Designing a minibinder for a DUF7344 protein

The target was a DUF7344 domain-containing protein from Haladaptatus sp. W1, possibly a single domain of it.

Target sequence: MVHLLQHEHHRAIISYFDQKTTDSAVFDDLVEYIVSSDLKRGAKSAERREQVTIELLHSHLPRLADADVLEYDPRSETVRYWGNS

Starting binder: MSSAKEVKEKLENIIEKIVEEYKKNRPDDSESRTKLFLEMLSRGRSAIENLPDIEKSPLFKYIIRLVARYYWALRAERQ

Folding the sequences together gives this model.
Amino acid sequence: MVHLLQHEHHRAIISYFDQKTTDSAVFDDLVEYIVSSDLKRGAKSAERREQVTIELLHSHLPRLADADVLEYDPRSETVRYWGNS
Amino acid sequence: MSSAKEVKEKLENIIEKIVEEYKKNRPDDSESRTKLFLEMLSRGRSAIENLPDIEKSPLFKYIIRLVARYYWALRAERQ
Repeated sequence: MVHLLQHEHHRAIISYFDQKTTDSAVFDDLVEYIVSSDLKRGAKSAERREQVTIELLHSHLPRLADADVLEYDPRSETVRYWGNS
Repeated sequence: MSSAKEVKEKLENIIEKIVEEYKKNRPDDSESRTKLFLEMLSRGRSAIENLPDIEKSPLFKYIIRLVARYYWALRAERQ
């Protein structure tokens, strides 16, 4: 758990759900949250959004899912968060 | 290539073949799955390389999601 919090994007994902009243999110909303939290404000964002999308799908979400923090359903493109329960 | 539907069908065939070949080799670690993900993206990007830029952006978004569907399905089979 602690090493999962060392990565900025892992912390952002957990923060997103900590601030919400629901444990479910559309994948693209999570991408936009992370991108909008980037310190490089005003820089754009099509390339950054693409990079974040790719990193979430093959690295961050799998690692958090392996730790039972969340689940991802690629058909509905929905993230279900377990860390608040 | 003709329509977006025809391009998407060809992309699906390309990705499906890569996944089927990966399954025959049966590697079972996260590094091999990461390489598979990146290979699928690379091959999909190459398949649309000659299209106009206006068509490439939405097709690449489609490729990312298609690749993710196969990647997460494969991951679920290994659990």

Every structure and outcome described here was predicted by computer, and none was measured.

1. The first edit was Phe37→Leu, in the binder's second helix, where the ring rested against target Leu57 and His58. The variant was predicted to bind far less tightly than the starting design, our initial reference. It had no reliable placement on the target, suggesting that leucine could not replace the broad aromatic surface.

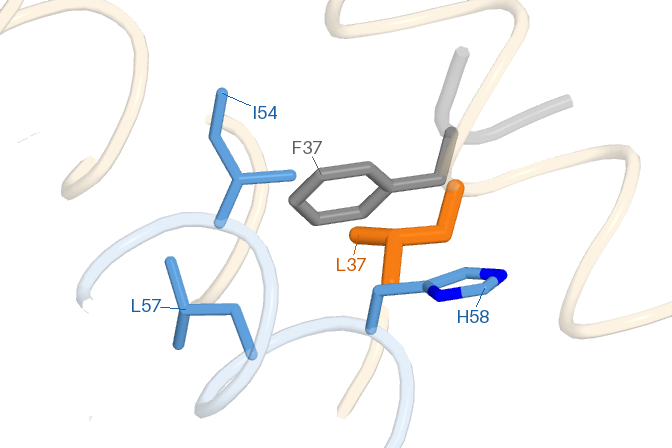
Phe37→Leu is shown near target Ile54, Leu57 and His58, with the old side chain gray, the new one orange and target residues blue. Throughout, dashed lines are the polar contacts of just the one model drawn; the description keeps to bonds found in a majority of the models.

2. Next came Ala68→Leu in the third helix, where alanine touched target Leu57. Under this edit, the modelled interface became much weaker. No convincing complex emerged, probably because the spot had room only for a small side chain.

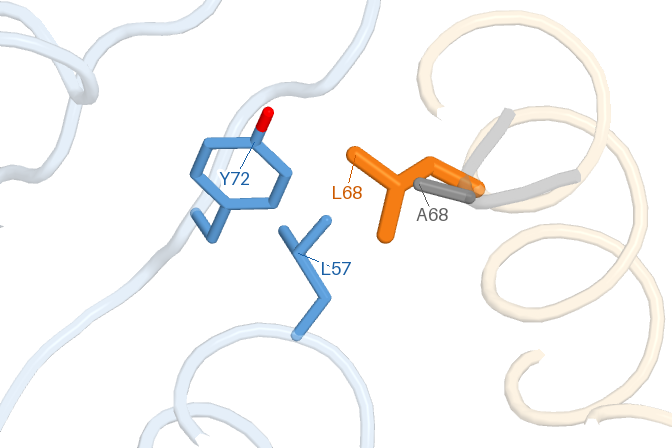
Ala68→Leu is shown with target Leu57 and Tyr72.

3. This variant combined Glu9→Ala in the first helix, Arg26→Gly and Leu51→Ala in loops, and Phe60→Arg in the third helix. Only Phe60 had steadily touched the target, at Glu50. Due to these edits, the predicted interaction was reinforced, and all four entered the reference. Arg60 formed a salt bridge with target Glu50, which binder Ile64 now also touched. A positive charge plausibly suited that acid better than a ring, though no edit was tested alone.

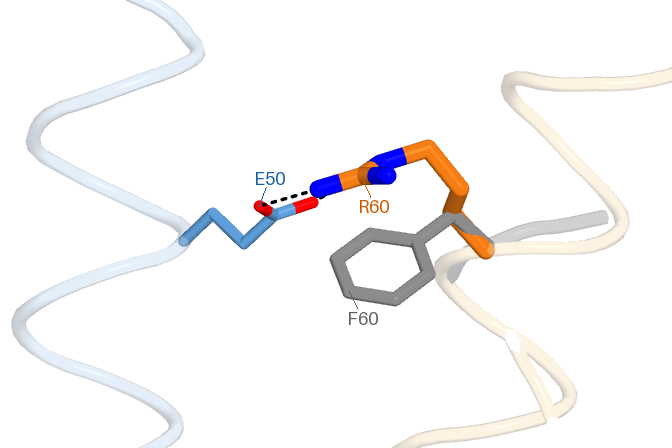
Phe60→Arg is shown with target Glu50.

4. Lys5→Glu and Lys35→Arg, at positions without steady target contact, accompanied Arg45→Tyr and Arg60→Leu, which replaced two arginines paired with target Glu50. For predicted binding, the combination was very harmful. Tyr45 hydrogen-bonded to that glutamate, while Leu60 made no lasting contact. Losing both salt bridges was the likeliest cause.

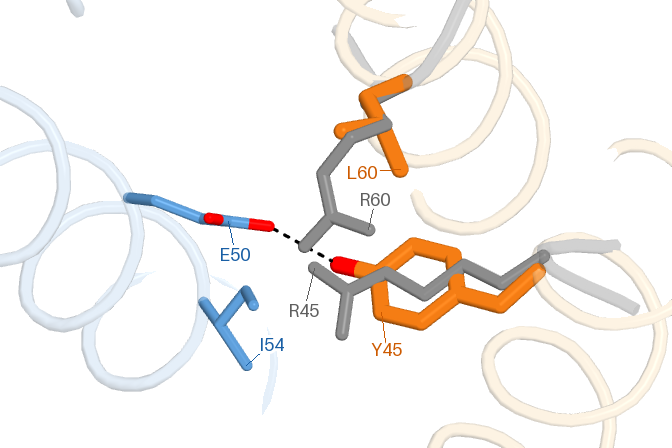
Arg45→Tyr and Arg60→Leu are shown with target Glu50 and Ile54.

5. Ser46→Glu changed a second-helix residue that had no regular partner on the target. The variant was expected to bind about as tightly as the reference, which we kept. Glutamate found no partner either, so its charge apparently mattered little.

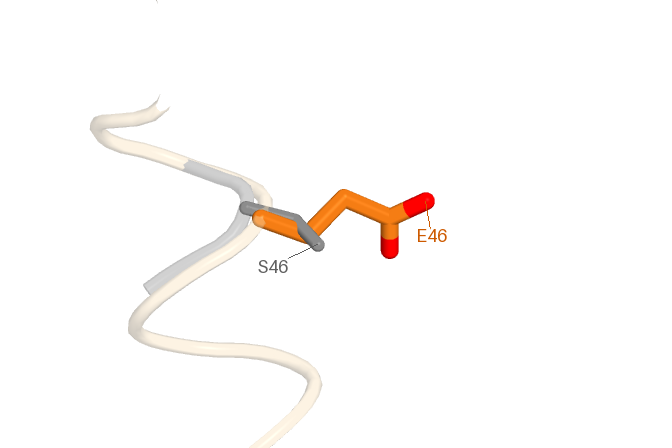
Ser46→Glu is shown, with no target residue near enough to draw.

6. Tyr71→His replaced a third-helix ring that lay against target Pro62. Under this edit, the computed interface became weaker. Histidine only grazed target Leu57, His58 and Pro62, perhaps because its smaller ring could not reach far enough to sit snugly.

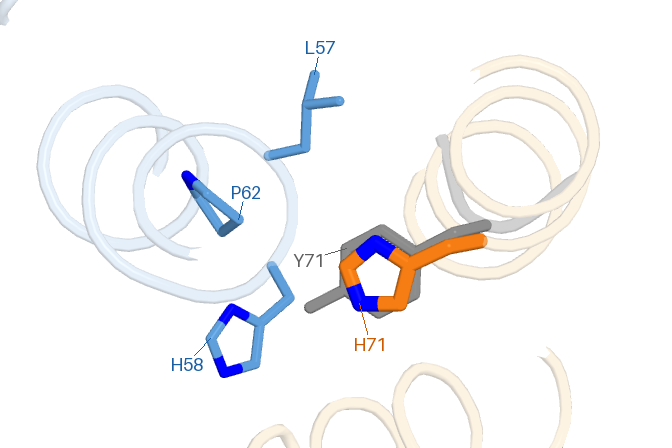
Tyr71→His is shown with target Leu57, His58 and Pro62.

7. Ile64→Val, Ala68→Met, Tyr71→Gln and Arg75→Tyr all fell in the third helix. The old residues respectively touched target Glu50 and Ile54, touched Leu57, touched Pro62, and formed a salt bridge with Asp66. Due to these edits, the predicted interaction was severely undermined. No dependable binding arrangement remained. Crowding at position 68 and losing Tyr71 both echoed earlier results, but their shares could not be separated.

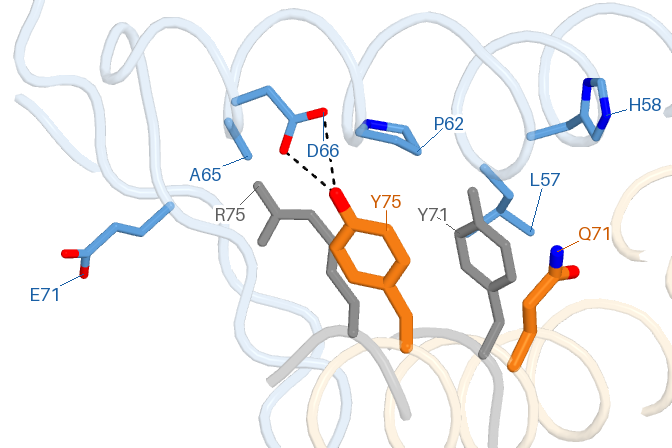
Arg75→Tyr and Tyr71→Gln are shown with target Leu57, His58, Pro62, Ala65, Asp66 and Glu71.

8. Ile54→Glu altered the binder's own Ile54, a third-helix residue with no steady hold on the target. For predicted binding, the edit was essentially inconsequential, and we left it behind. Glutamate also stayed out of the interface, which presumably explained the tolerance.

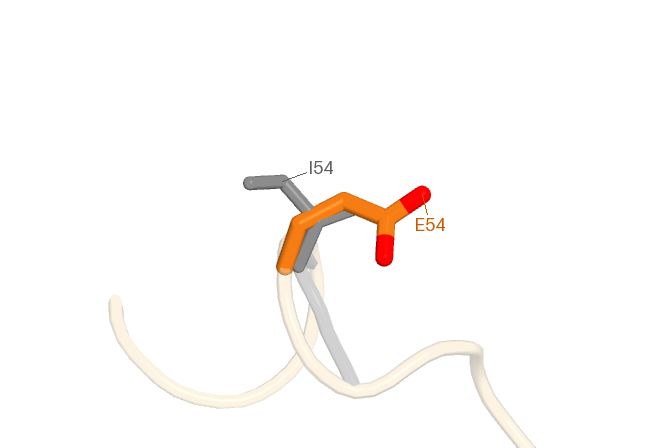
Binder Ile54→Glu is shown, with no target residue close by.

9. Trp72→His changed a third-helix residue that hydrogen-bonded to the backbone of target Leu57 and nestled among target Leu61, Pro62, Ala65, Tyr72 and Pro74. The variant was predicted to bind far less tightly than the reference. Histidine kept the hydrogen bond but lost Leu61 and Ala65. Nearby, binder Thr34 and Tyr71 gained contacts with target His58, while binder Phe37, Leu38 and Arg69 lost some of theirs. The hydrogen bond apparently could not compensate for a poorly filled pocket.

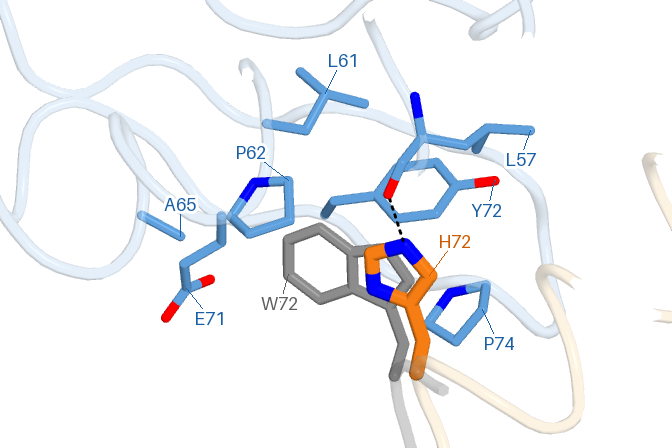
Trp72→His is shown with target Leu57, Leu61, Pro62, Ala65, Glu71, Tyr72 and Pro74.

10. Arg45→Lys exchanged one base for another at a second-helix salt bridge to target Glu50. Under this edit, the modelled interface became neither clearly stronger nor weaker, so arginine stayed. Lysine preserved the bridge, while target His58 traded contact with binder Leu38 for Tyr71. Either positive side chain seemed to serve.

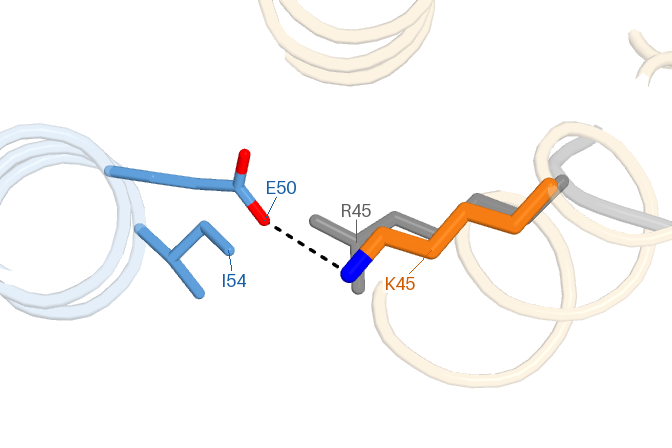
Arg45→Lys is shown with target Glu50 and Ile54.

11. Arg75→Leu replaced the third-helix residue paired with target Asp66. The predicted interaction was largely undisturbed, and the reference stood. Leucine settled against target Pro62, while binder Tyr71 left that proline and Leu38 left target His58. The salt bridge appeared dispensable, possibly offset by the new nonpolar contact.

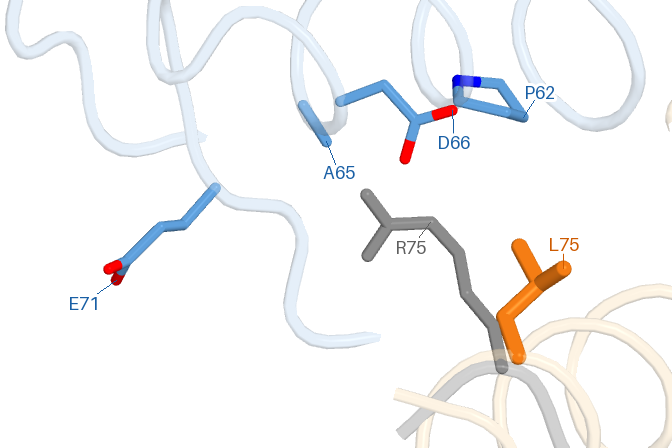
Arg75→Leu is shown with target Pro62, Ala65, Asp66 and Glu71.

12. Trp72→Phe revisited the binder residue that filled the pocket around target Leu61 and bonded to the backbone of target Leu57. For predicted binding, it was very harmful. Phenylalanine touched target Leu57, Pro62, Tyr72 and Pro74, but lacked the hydrogen bond and, like histidine, missed Leu61 and Ala65. Binder Leu38 and Tyr71 also lost contacts, although Lys61 gained a salt bridge to target Asp28. A single ring was probably too small.

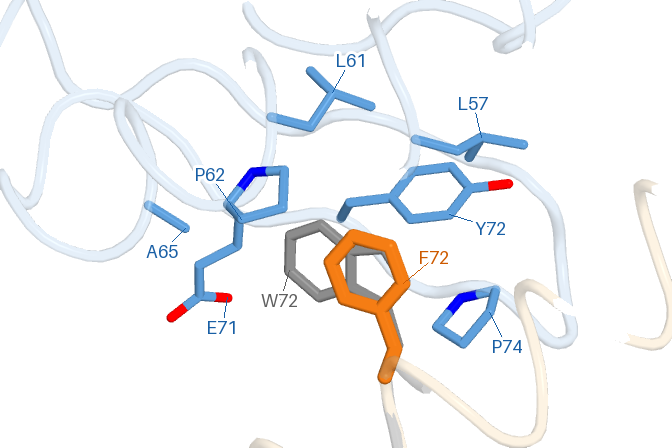
Trp72→Phe is shown with target Leu57, Leu61, Pro62, Ala65, Glu71, Tyr72 and Pro74.

13. Phe37→Tyr, Leu38→Ala and Ala68→Asn changed residues gathered around target Leu57 and His58, while Arg45→His replaced a partner of target Glu50. The variant was expected to bind far less tightly than the reference. Its position on the target was uncertain. Polar groups beside that leucine, a larger residue at 68 or the loss of charge could each have contributed.

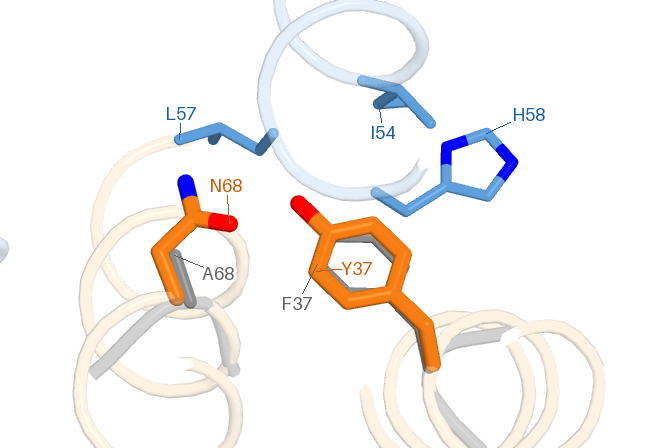
Phe37→Tyr and Ala68→Asn are shown with target Ile54, Leu57 and His58, the variant overlaid on the earlier design's pose.

14. Here we had Arg33→Gln, Phe37→Met, Leu38→His and Arg65→Lys. Arg33 had paired with target Asp66, Phe37 had touched Leu57 and His58, and Leu38 had touched His58. Arg65, in the third helix, lay against target Phe27 and formed salt bridges with Asp28 and Glu77. Under these edits, the computed interface became much weaker. Lys65 kept those partners, but Gln33 and His38 disengaged and Met37 retained only His58. Binder Leu41 also left target Ile54, though Arg60 pressed against Glu50. The damage therefore probably lay along the second helix.

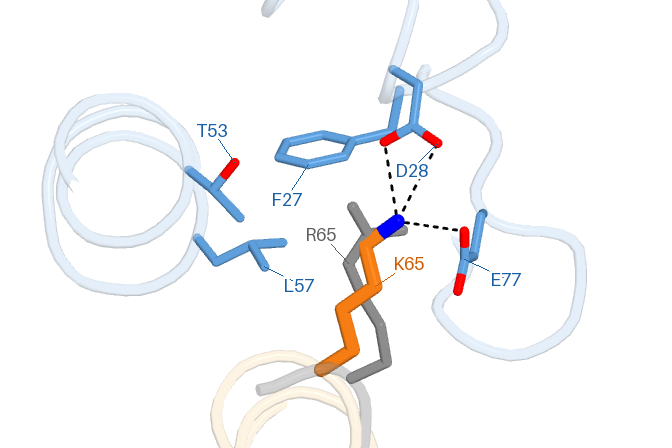
Arg65→Lys is shown with target Phe27, Asp28, Thr53, Leu57 and Glu77.

15. Leu38→Tyr changed the second-helix leucine that touched target His58. Due to this edit, the predicted interaction was reinforced, and the variant became the reference. Tyrosine reached both target Ile54 and His58. Binder Tyr71 moved from target Pro62 to His58, touching it and hydrogen-bonding to its backbone. The larger ring likely covered this stretch of target helix more fully.

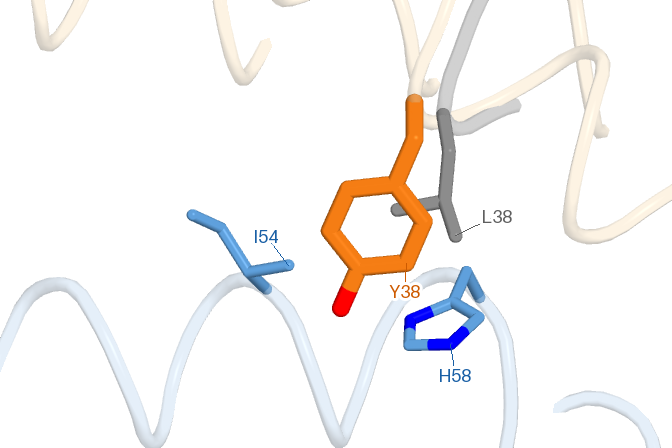
Leu38→Tyr is shown with target Ile54 and His58.

16. Phe37→Thr and Tyr71→Lys replaced two rings beside target His58. With them came Arg69→Gln and Arg75→Leu, whose arginines had met target Pro74 and Asp66, respectively. For predicted binding, the set was very harmful. No trustworthy complex resulted. Since Arg75→Leu alone had been tolerated, the lost rings were the stronger suspects.

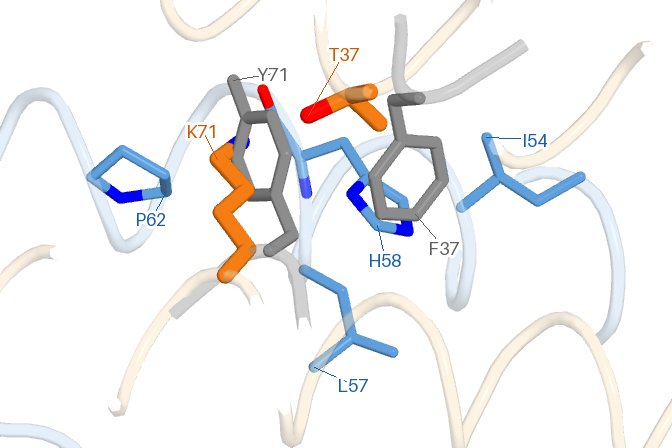
Tyr71→Lys and Phe37→Thr are shown with target Ile54, Leu57, His58 and Pro62.

17. Phe37→Leu, Tyr38→His and Tyr71→Leu changed three aromatics around target His58, and Arg60→Gln replaced a partner of target Glu50. The variant was predicted to bind far less tightly than the reference. It could not be placed reliably. Phe37→Leu alone had done as much earlier, so the other edits' effects remained unclear.

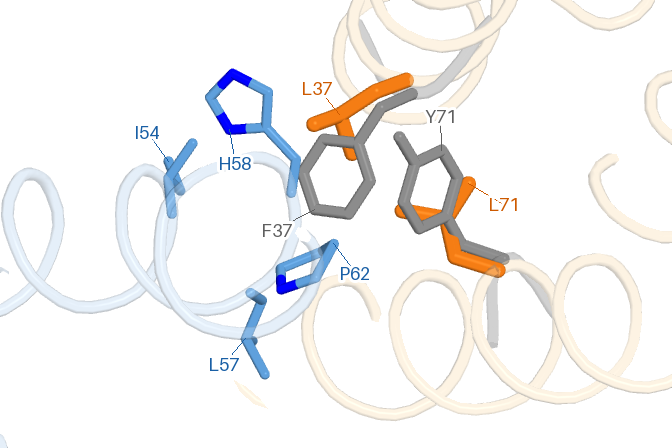
Phe37→Leu and Tyr71→Leu are shown with target Ile54, Leu57, His58 and Pro62, the variant overlaid on the earlier design's pose.

The best design overall was variant 15, carrying Glu9→Ala, Arg26→Gly, Leu38→Tyr, Leu51→Ala and Phe60→Arg. It was predicted to bind far better than the start, with a confidently modelled interface.

Final binder: MSSAKEVKAKLENIIEKIVEEYKKNGPDDSESRTKLFYEMLSRGRSAIENAPDIEKSPLRKYIIRLVARYYWALRAERQ

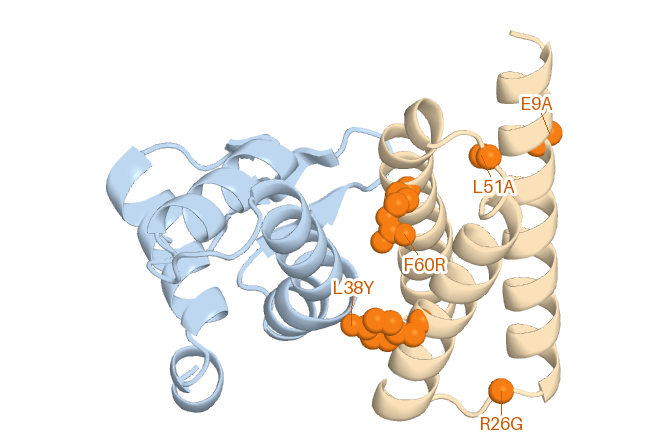
The final complex is shown with the target pale blue, the binder pale orange and side chains differing from the start as orange spheres.

So what did this target want? The predictions favored tryptophan at binder position 72, filling the pocket and bonding to the backbone of target Leu57. They favored aromatic rings around target His58, namely Phe37, Tyr38 and Tyr71, and a small alanine at 68 against target Leu57. Binder Leu41 and Ile64 added nonpolar cover for target Ile54, though neither was tested alone.

Around this core, the predictions favored positive charges facing the target's acids: arginine or lysine at 45 and arginine at 60 for Glu50, with Lys61 near Asp28 and Arg65 near Asp28 and Glu77. Binder positions 46, 54 and 75 tolerated the edits tried there singly. The changes to avoid, by these predictions, were shrinking the rings at 37, 71 or 72, enlarging Ala68, and probably leaving target Glu50 without a positive partner.